Designing a minibinder against an RNA-binding protein from Verrucomicrobiota

Target sequence: MPLPLTYLLIDGHSVIHAWPELLREHRAAARRHLARIELLKRLRNLQDMSGMQVVVVFDGAKQGTNEEREPQGLQIIYADPGTTADTIIERLVARYAKERPLRVVSADGMVRETILSLGAEWISPEILRSLCDGAESQMRSRLA

Starting binder sequence: MEEIEEYIKEQARKIVEEGSKEAFHRFAREVYSAAEEIARRKGLSEREAIKFARAAVRLLLREYRREARRRGVPPLKPFSS

A model of the two together, with the target as the first chain:
């Protein structure tokens, strides 16, 4: 029997604030959107090289477009007003952890405690950065 | 409050009887969902519903540890990564 597909659920805000290069762009007011673009580029490489399905959740900021999916399967969720990325991630874990392995990236200690109890794994934003760096190295070797 | 506490105590007893990490995670997911549904039916905001569900799972862990101690069973490490 094949192993079930692992989903990697990412709190986008946590990562942007935890990676120095992304935080610098986020703080530069006119370049805030570039932090998200760069994060998504890094996560596409990770998804391609790891085989995990990546789901990135951002608070608020819906632009009126349906960018939940791309042809290559990166999934992006924007939290509706009145809800948060934490809420979406915890509900996904509660609903789907019985069916597939779930890994969660968040800097919030309450989220970490909760998703561990629900049966998901937790990955720090720093470890995520290392995984993304490794995927970039693999991608460069493949293209060389 | 007391209504969900008795439900949670019952789930904790079931977890100890099964004695596995997977059992704890399964019952924790059920408790989380039940607590969220209760909060929604009472008209609480989504933020308050999440807080209630988190608290319910935290109580489950406490009750599981209490029940394991009561039976003289060493608690498993259901939350090690």

Every structure and binding outcome described here is computed rather than measured.

1. The swaps R29Q and F79L are predicted to diminish binding greatly. Binder R29, on helix 2, lies against target A94, K98 and L118 and hydrogen-bonds to the L118 backbone. The shorter glutamine keeps only the hydrogen bond. In the binder's loop, L79 just grazes target S117, where F79 rests against it. New contacts elsewhere apparently do not compensate, and the starting design remains the incumbent, the best design so far.

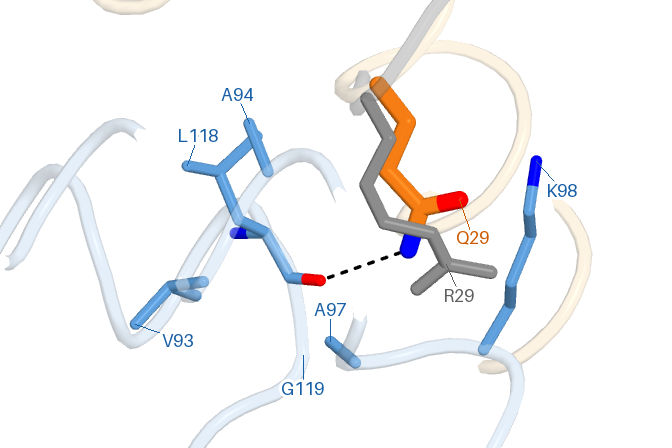
R29Q near target A94, K98 and L118, with the old side chain in gray, the new one in orange and target residues in blue. These views use one predicted model apiece and draw its polar contacts as dashes; the discussion ignores those that don't recur across predictions.

2. With Y7K and H25Y, predicted affinity increases. Binder position 7, on helix 1, makes no lasting target contact before or after. On helix 2, Y25 gives up the histidine's hydrogen bond to the target S117 backbone but lies across S117, L118 and G119, a patch that may suit a broader ring. Binder Y32 and I50 also gain packing against target E90, and I50 against D86. Y25 is the likelier contributor, though it is not tested alone. Both swaps enter the incumbent.

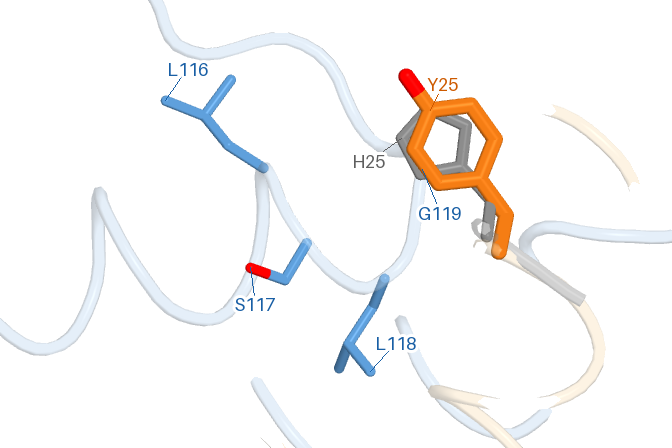
H25Y beside target S117, L118 and G119.

3. Combining R29E with E46V is predicted to weaken binding severely, and the mutant cannot be placed reliably on the target. Glutamate at binder position 29 would bring a negative charge near the target L118 backbone carbonyl, the likely acceptor of the arginine's hydrogen bond. On helix 3, valine cannot form the salt bridge that E46 makes with target R91. Either loss could matter, and neither swap is kept.

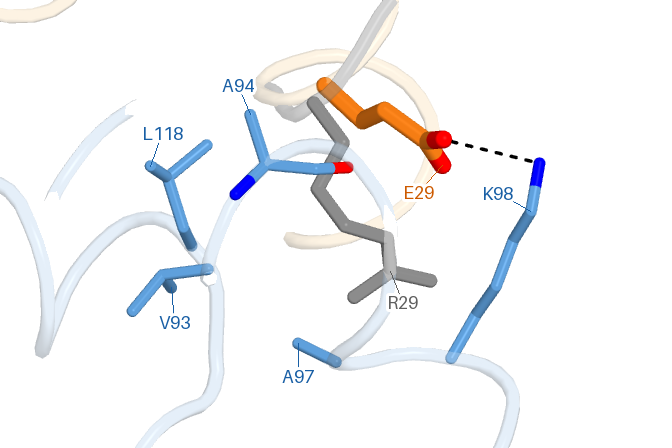
R29E near target A94, K98 and L118.

4. R29K with R54K brings a steep decrease in predicted affinity, with no dependable binding geometry. Binder R54, on helix 3, forms salt bridges with target D86 and E90 and leans on M110. Lysine preserves the positive charge at both positions, but it is shorter and lacks arginine's flat guanidinium group, which donates hydrogen bonds in several directions. Charge alone seems insufficient at one or both sites. The incumbent stands.

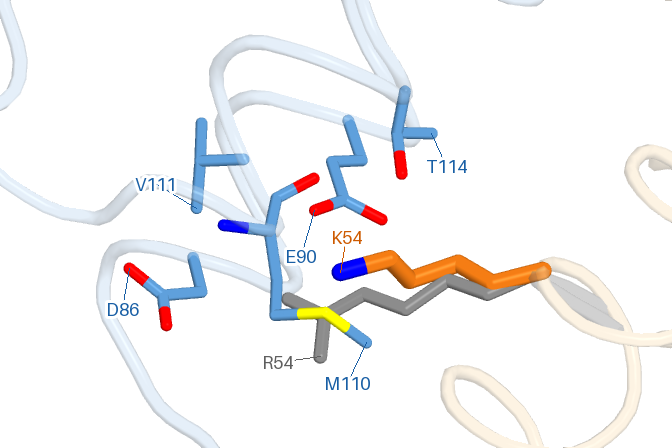
R54K near target D86, E90 and M110, with the mutant overlaid on the incumbent's pose.

5. The mutant carrying Y25S and Y32R is predicted to bind far more weakly, and its placement is uncertain. Binder Y32, on helix 2, hydrogen-bonds to target E90 while its ring sits against E90, A94, T114 and L118. Arginine could in principle pair with E90, but would probably cover this partly nonpolar surface poorly. Serine at 25 is too small to span target S117 to G119. The incumbent keeps both tyrosines.

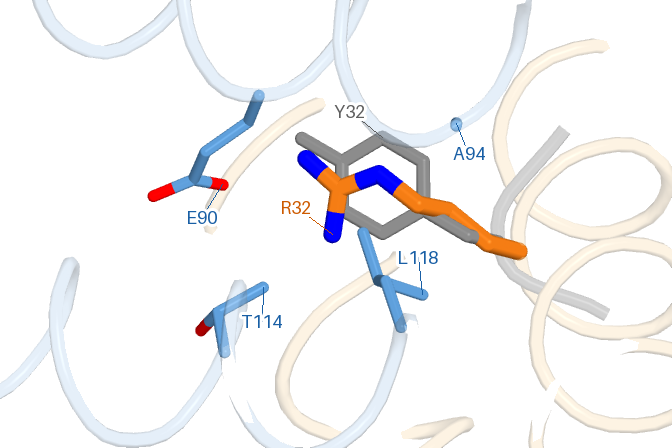
Y32R near target E90, A94, T114 and L118, with the mutant overlaid on the incumbent's pose.

6. Together, F24L and E36M are predicted to diminish binding. Both lie on binder helix 2. F24 rests against target S117, whereas the smaller leucine has no consistent target contact. M36 still lies along target R91 but, being uncharged, loses the glutamate's salt bridge to it. Binder F79 gains contact with target L116, seemingly too little to offset these losses, and the mutant is set aside.

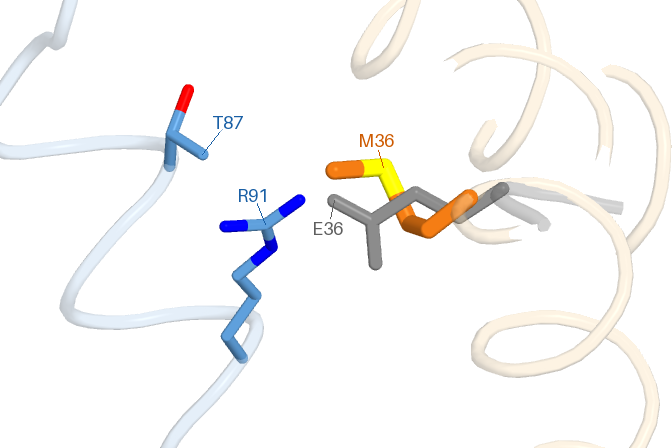
E36M beside target T87 and R91.

7. Predicted affinity decreases sharply with Y32S and V57F, and no trustworthy complex emerges. Serine retains a hydroxyl at binder position 32, but without the ring it probably can neither reach target E90 nor cover A94, T114 and L118. V57, on helix 3, only brushes target S117 and L118, and phenylalanine may be too bulky for that space. Neither swap is carried forward.

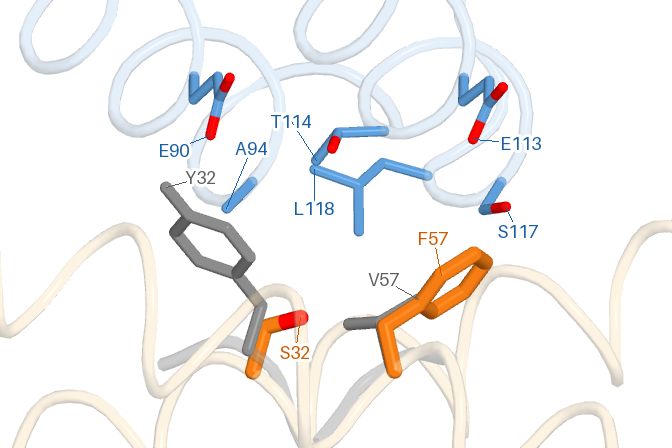
Y32S and V57F near target E90, T114, S117 and L118, with the mutant overlaid on the incumbent's pose.

8. S33I paired with R54M is predicted to weaken binding greatly, leaving the binder's position on the target unresolved. S33, on binder helix 2, makes only glancing contact with target A94, so it has little to lose. Methionine at 54 might still lie against target M110, but cannot form salt bridges with D86 and E90. That is the more obvious cost, although this mutant cannot separate the swaps. The incumbent is unchanged.

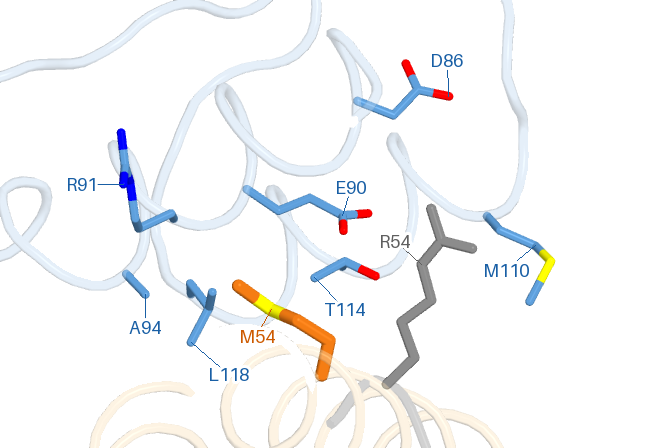
R54M near target D86, E90 and M110.

9. For Y32N and E36I, the prediction is a large loss of affinity, without a credible bound arrangement. Asparagine can hydrogen-bond, but is much shorter than binder Y32 and offers little nonpolar surface to target A94 and L118. Isoleucine at 36 removes a salt bridge to target R91. The loss exceeds that in mutant 6, which also lacks this bridge, hinting that the tyrosine matters more. Both swaps are dropped.

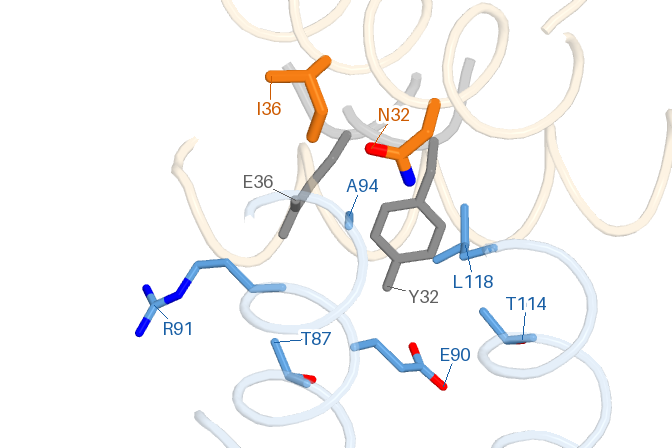
Y32N and E36I near target E90, R91, A94 and L118.

10. Introducing S33E and R54I is predicted to diminish binding drastically, and the complex cannot be modelled with confidence. Isoleucine at binder position 54 is short, branched and uncharged, a poor match for target D86 and E90. Glutamate at 33 would put a charge beside the nonpolar target A94, though its own effect cannot be read from this pair. The incumbent stays.

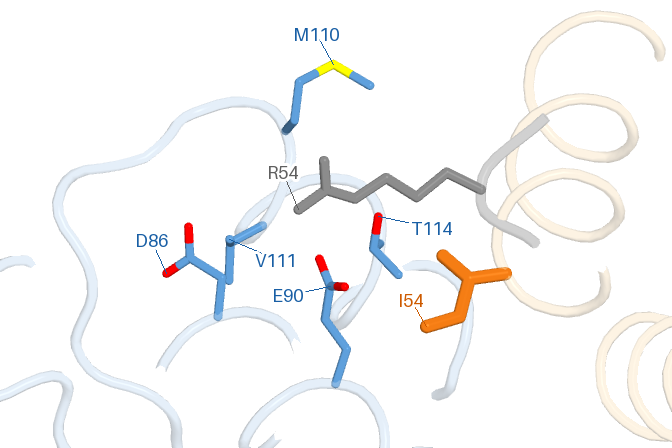
R54I near target D86, E90 and M110.

11. S33I and I50L together are predicted to boost binding. Where serine only skims target A94, binder I33 nestles against A94 and R95, plausibly burying more nonpolar surface. On helix 3, L50 keeps the contact with target D86 but loses those I50 has with T87 and E90. Binder E36 loses packing against target R91 while keeping its salt bridge, and binder R40 now sits near the like-charged target R95. I33 is the more evident gain, but the credit belongs to the pair. Its presence here also points to R54M as the problem in mutant 8. This mutant becomes the incumbent.

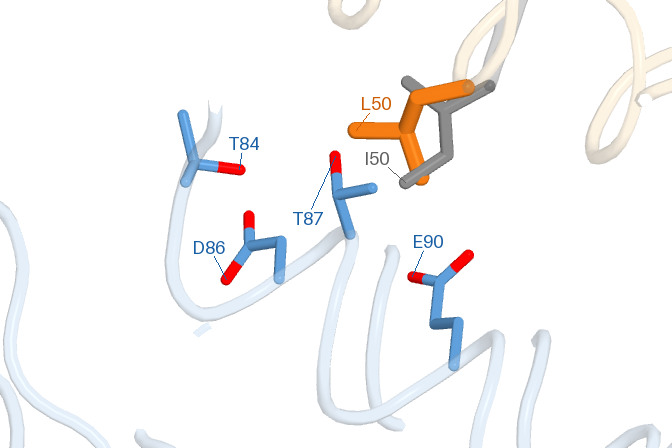
I50L beside target D86, T87 and E90.

12. R40E with R47K leaves predicted affinity essentially unchanged. Binder R40, on helix 2, lies close to target R91 and R95, all positively charged. Glutamate removes that apparent repulsion but forms no stable contact in return. On helix 3, K47 loses the arginine's faint contact with target G82 and T84. Both positions seem peripheral, perhaps because water screens their charges. The incumbent is retained.

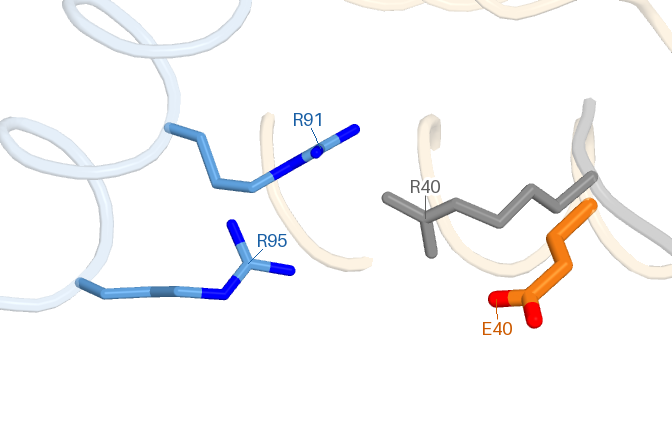
R40E near target R91 and R95.

13. The swaps Y32I and R58W are predicted to weaken binding substantially, and no well-defined complex results. Isoleucine keeps binder position 32 hydrophobic, but has neither the flat ring nor the hydroxyl that bonds to target E90. R58, on helix 3, has only marginal contact with target M110 and E113, and a bulky tryptophan might crowd them. Greasiness alone may not be enough at 32, though W58 could share the blame. Neither swap is kept.

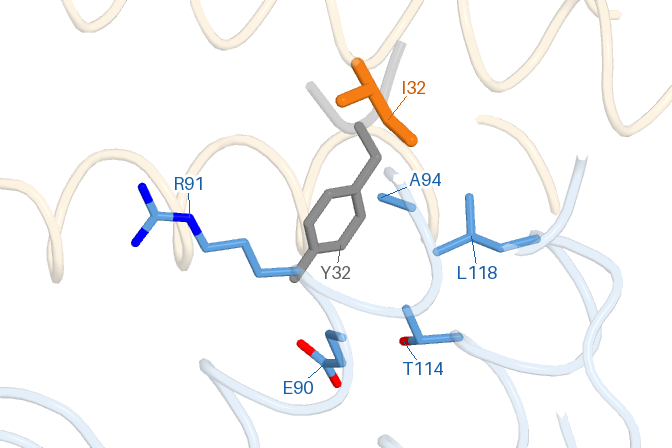
Y32I near target E90, A94, T114 and L118.

14. When Y25M is combined with E36R, predicted affinity decreases. Binder M25 still touches target L118 and G119 but loses the tyrosine's contact with S117. R36 lies against target R91, replacing a salt bridge with a meeting of positive charges. Binder I33 also loses contact with target R95. Although binder R40 is no longer close to target R91 and R95, reduced packing and the reversed charge plausibly outweigh any relief. The incumbent holds.

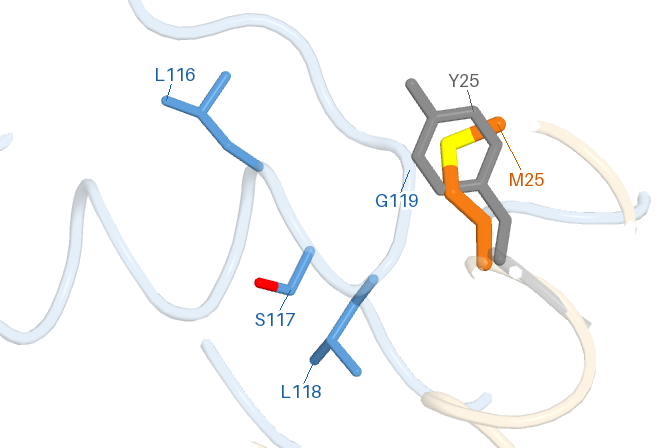
Y25M beside target S117, L118 and G119.

15. R40M and E46Q are predicted to make little difference to binding. Binder M40 merely grazes target R91, so removing the positive charge at 40 again brings no evident benefit. Q46 keeps the glutamate's contacts with the target loop residues G82 and T83, and exchanges the salt bridge to R91 for a hydrogen bond. A neutral acceptor of similar shape therefore seems adequate here. With no clear gain, the incumbent stays.

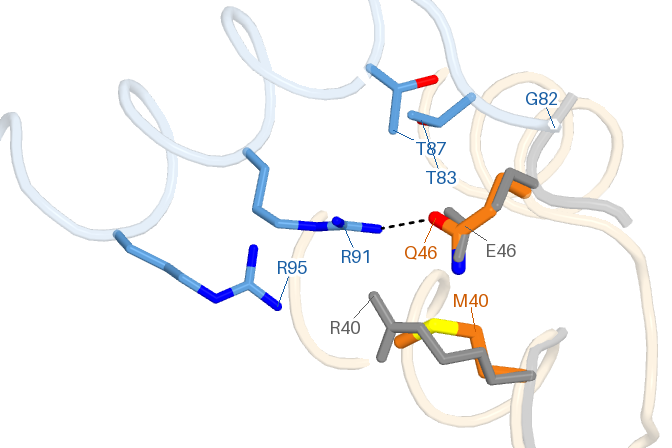
E46Q and R40M near target G82, T83, R91 and R95.

16. With F24V and Y32R, binding is predicted to weaken dramatically, and the binder has no reliable placement. Valine at binder position 24 is smaller even than the leucine that loses touch with target S117 in mutant 6. Arginine again displaces the ring that covers target A94, T114 and L118. Since Y32R fares badly with different partner swaps, here and in mutant 5, it is the likely common cause. The mutant is discarded.

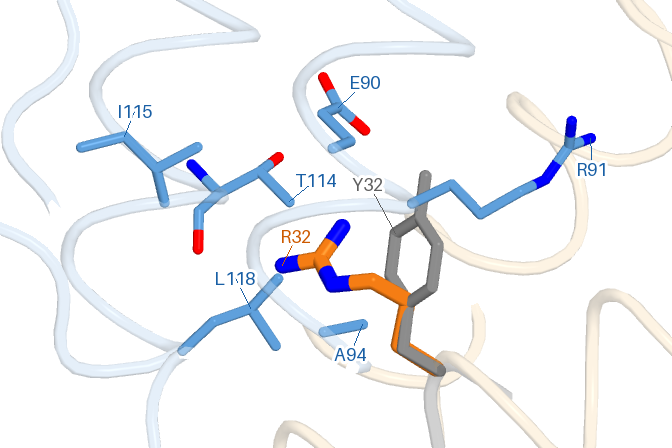
Y32R near target E90, A94, T114 and L118, with the mutant overlaid on the incumbent's pose.

17. R29H plus R54Q produces a large decrease in predicted affinity. Binder H29 touches target A94 and hydrogen-bonds to its backbone, but lacks the arginine's contacts with K98 and L118. Q54 still meets target M110 and hydrogen-bonds to E90, yet the salt bridges to D86 and E90 are gone. Binder I33 also loses its contacts with target A94 and R95. These shorter polar side chains seem unable to stand in for the arginines, and the incumbent remains.

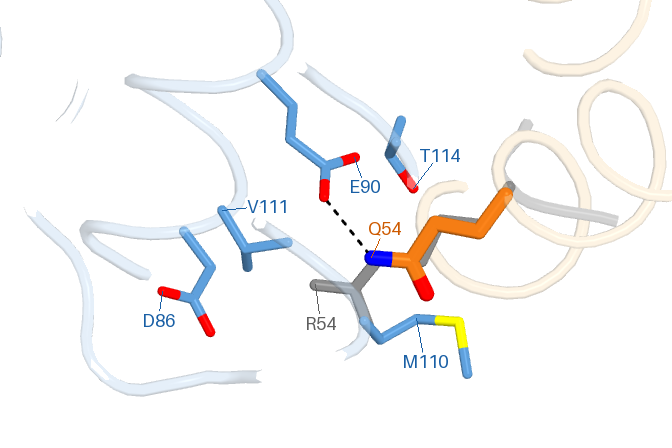
R54Q beside target D86, E90 and M110.

18. The pair E46R and V57S is predicted to diminish binding greatly. Binder R46 touches and hydrogen-bonds to target T83, but loses G82 and sets a positive charge beside R91. Given that glutamine is tolerated in mutant 15, repulsion or the loss of any bond to R91 is a likelier cause than the missing negative charge alone. S57 keeps only a faint contact with target L118, and removing the valine may also loosen the binder's own packing. Neither swap is adopted.

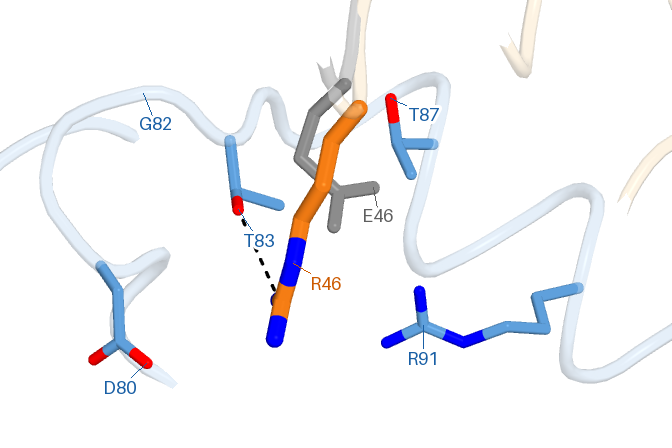
E46R near target G82, T83 and R91.

The best design overall is mutant 11, which carries Y7K, H25Y, S33I and I50L. Its predicted affinity is far higher than that of the starting design, and its interface is modelled with confidence.

Final binder sequence: MEEIEEKIKEQARKIVEEGSKEAFYRFAREVYIAAEEIARRKGLSEREALKFARAAVRLLLREYRREARRRGVPPLKPFSS

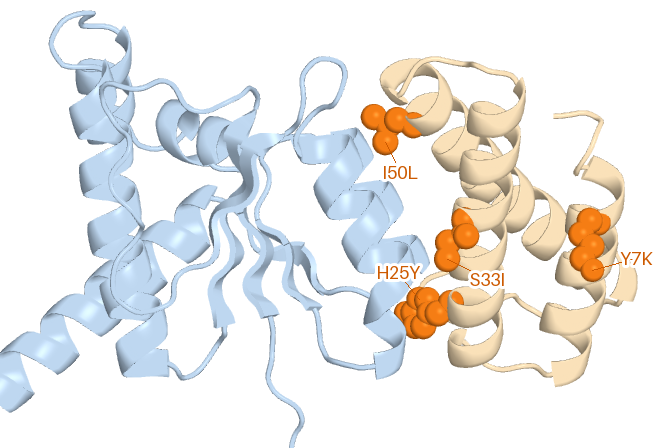
The whole final complex, with the target in pale blue, the binder in pale orange and the side chains that differ from the start as orange spheres.

For this target, the predictions favor an interface built on binder helices 2 and 3, with Y32, R29 and R54 at its center. Position 32 suits a tyrosine, whose ring covers target A94, T114 and L118 while its hydroxyl bonds to E90. Position 29 suits an arginine reaching target A94, K98 and the L118 backbone, and position 54 an arginine bridging D86 and E90. Every mutant altering one of these is predicted to bind far more weakly, although each also carries another swap.

Around this center, the predictions favor aromatic rings at binder positions 24 and 25, phenylalanine and tyrosine respectively, over the target's S117 to G119 patch, and isoleucine at 33 together with leucine at 50. Target R91 is best met by glutamate at binder position 36 and by glutamate or glutamine at 46. Binder positions 40 and 47 appear tolerant, while the evidence for keeping V57, R58 and F79 is weaker because their partner swaps could explain the losses. The changes to avoid are removing the interface rings, replacing the arginines at 29 and 54 (even with a pair of lysines), and placing nonpolar or positive side chains at 36 or 46, facing target R91.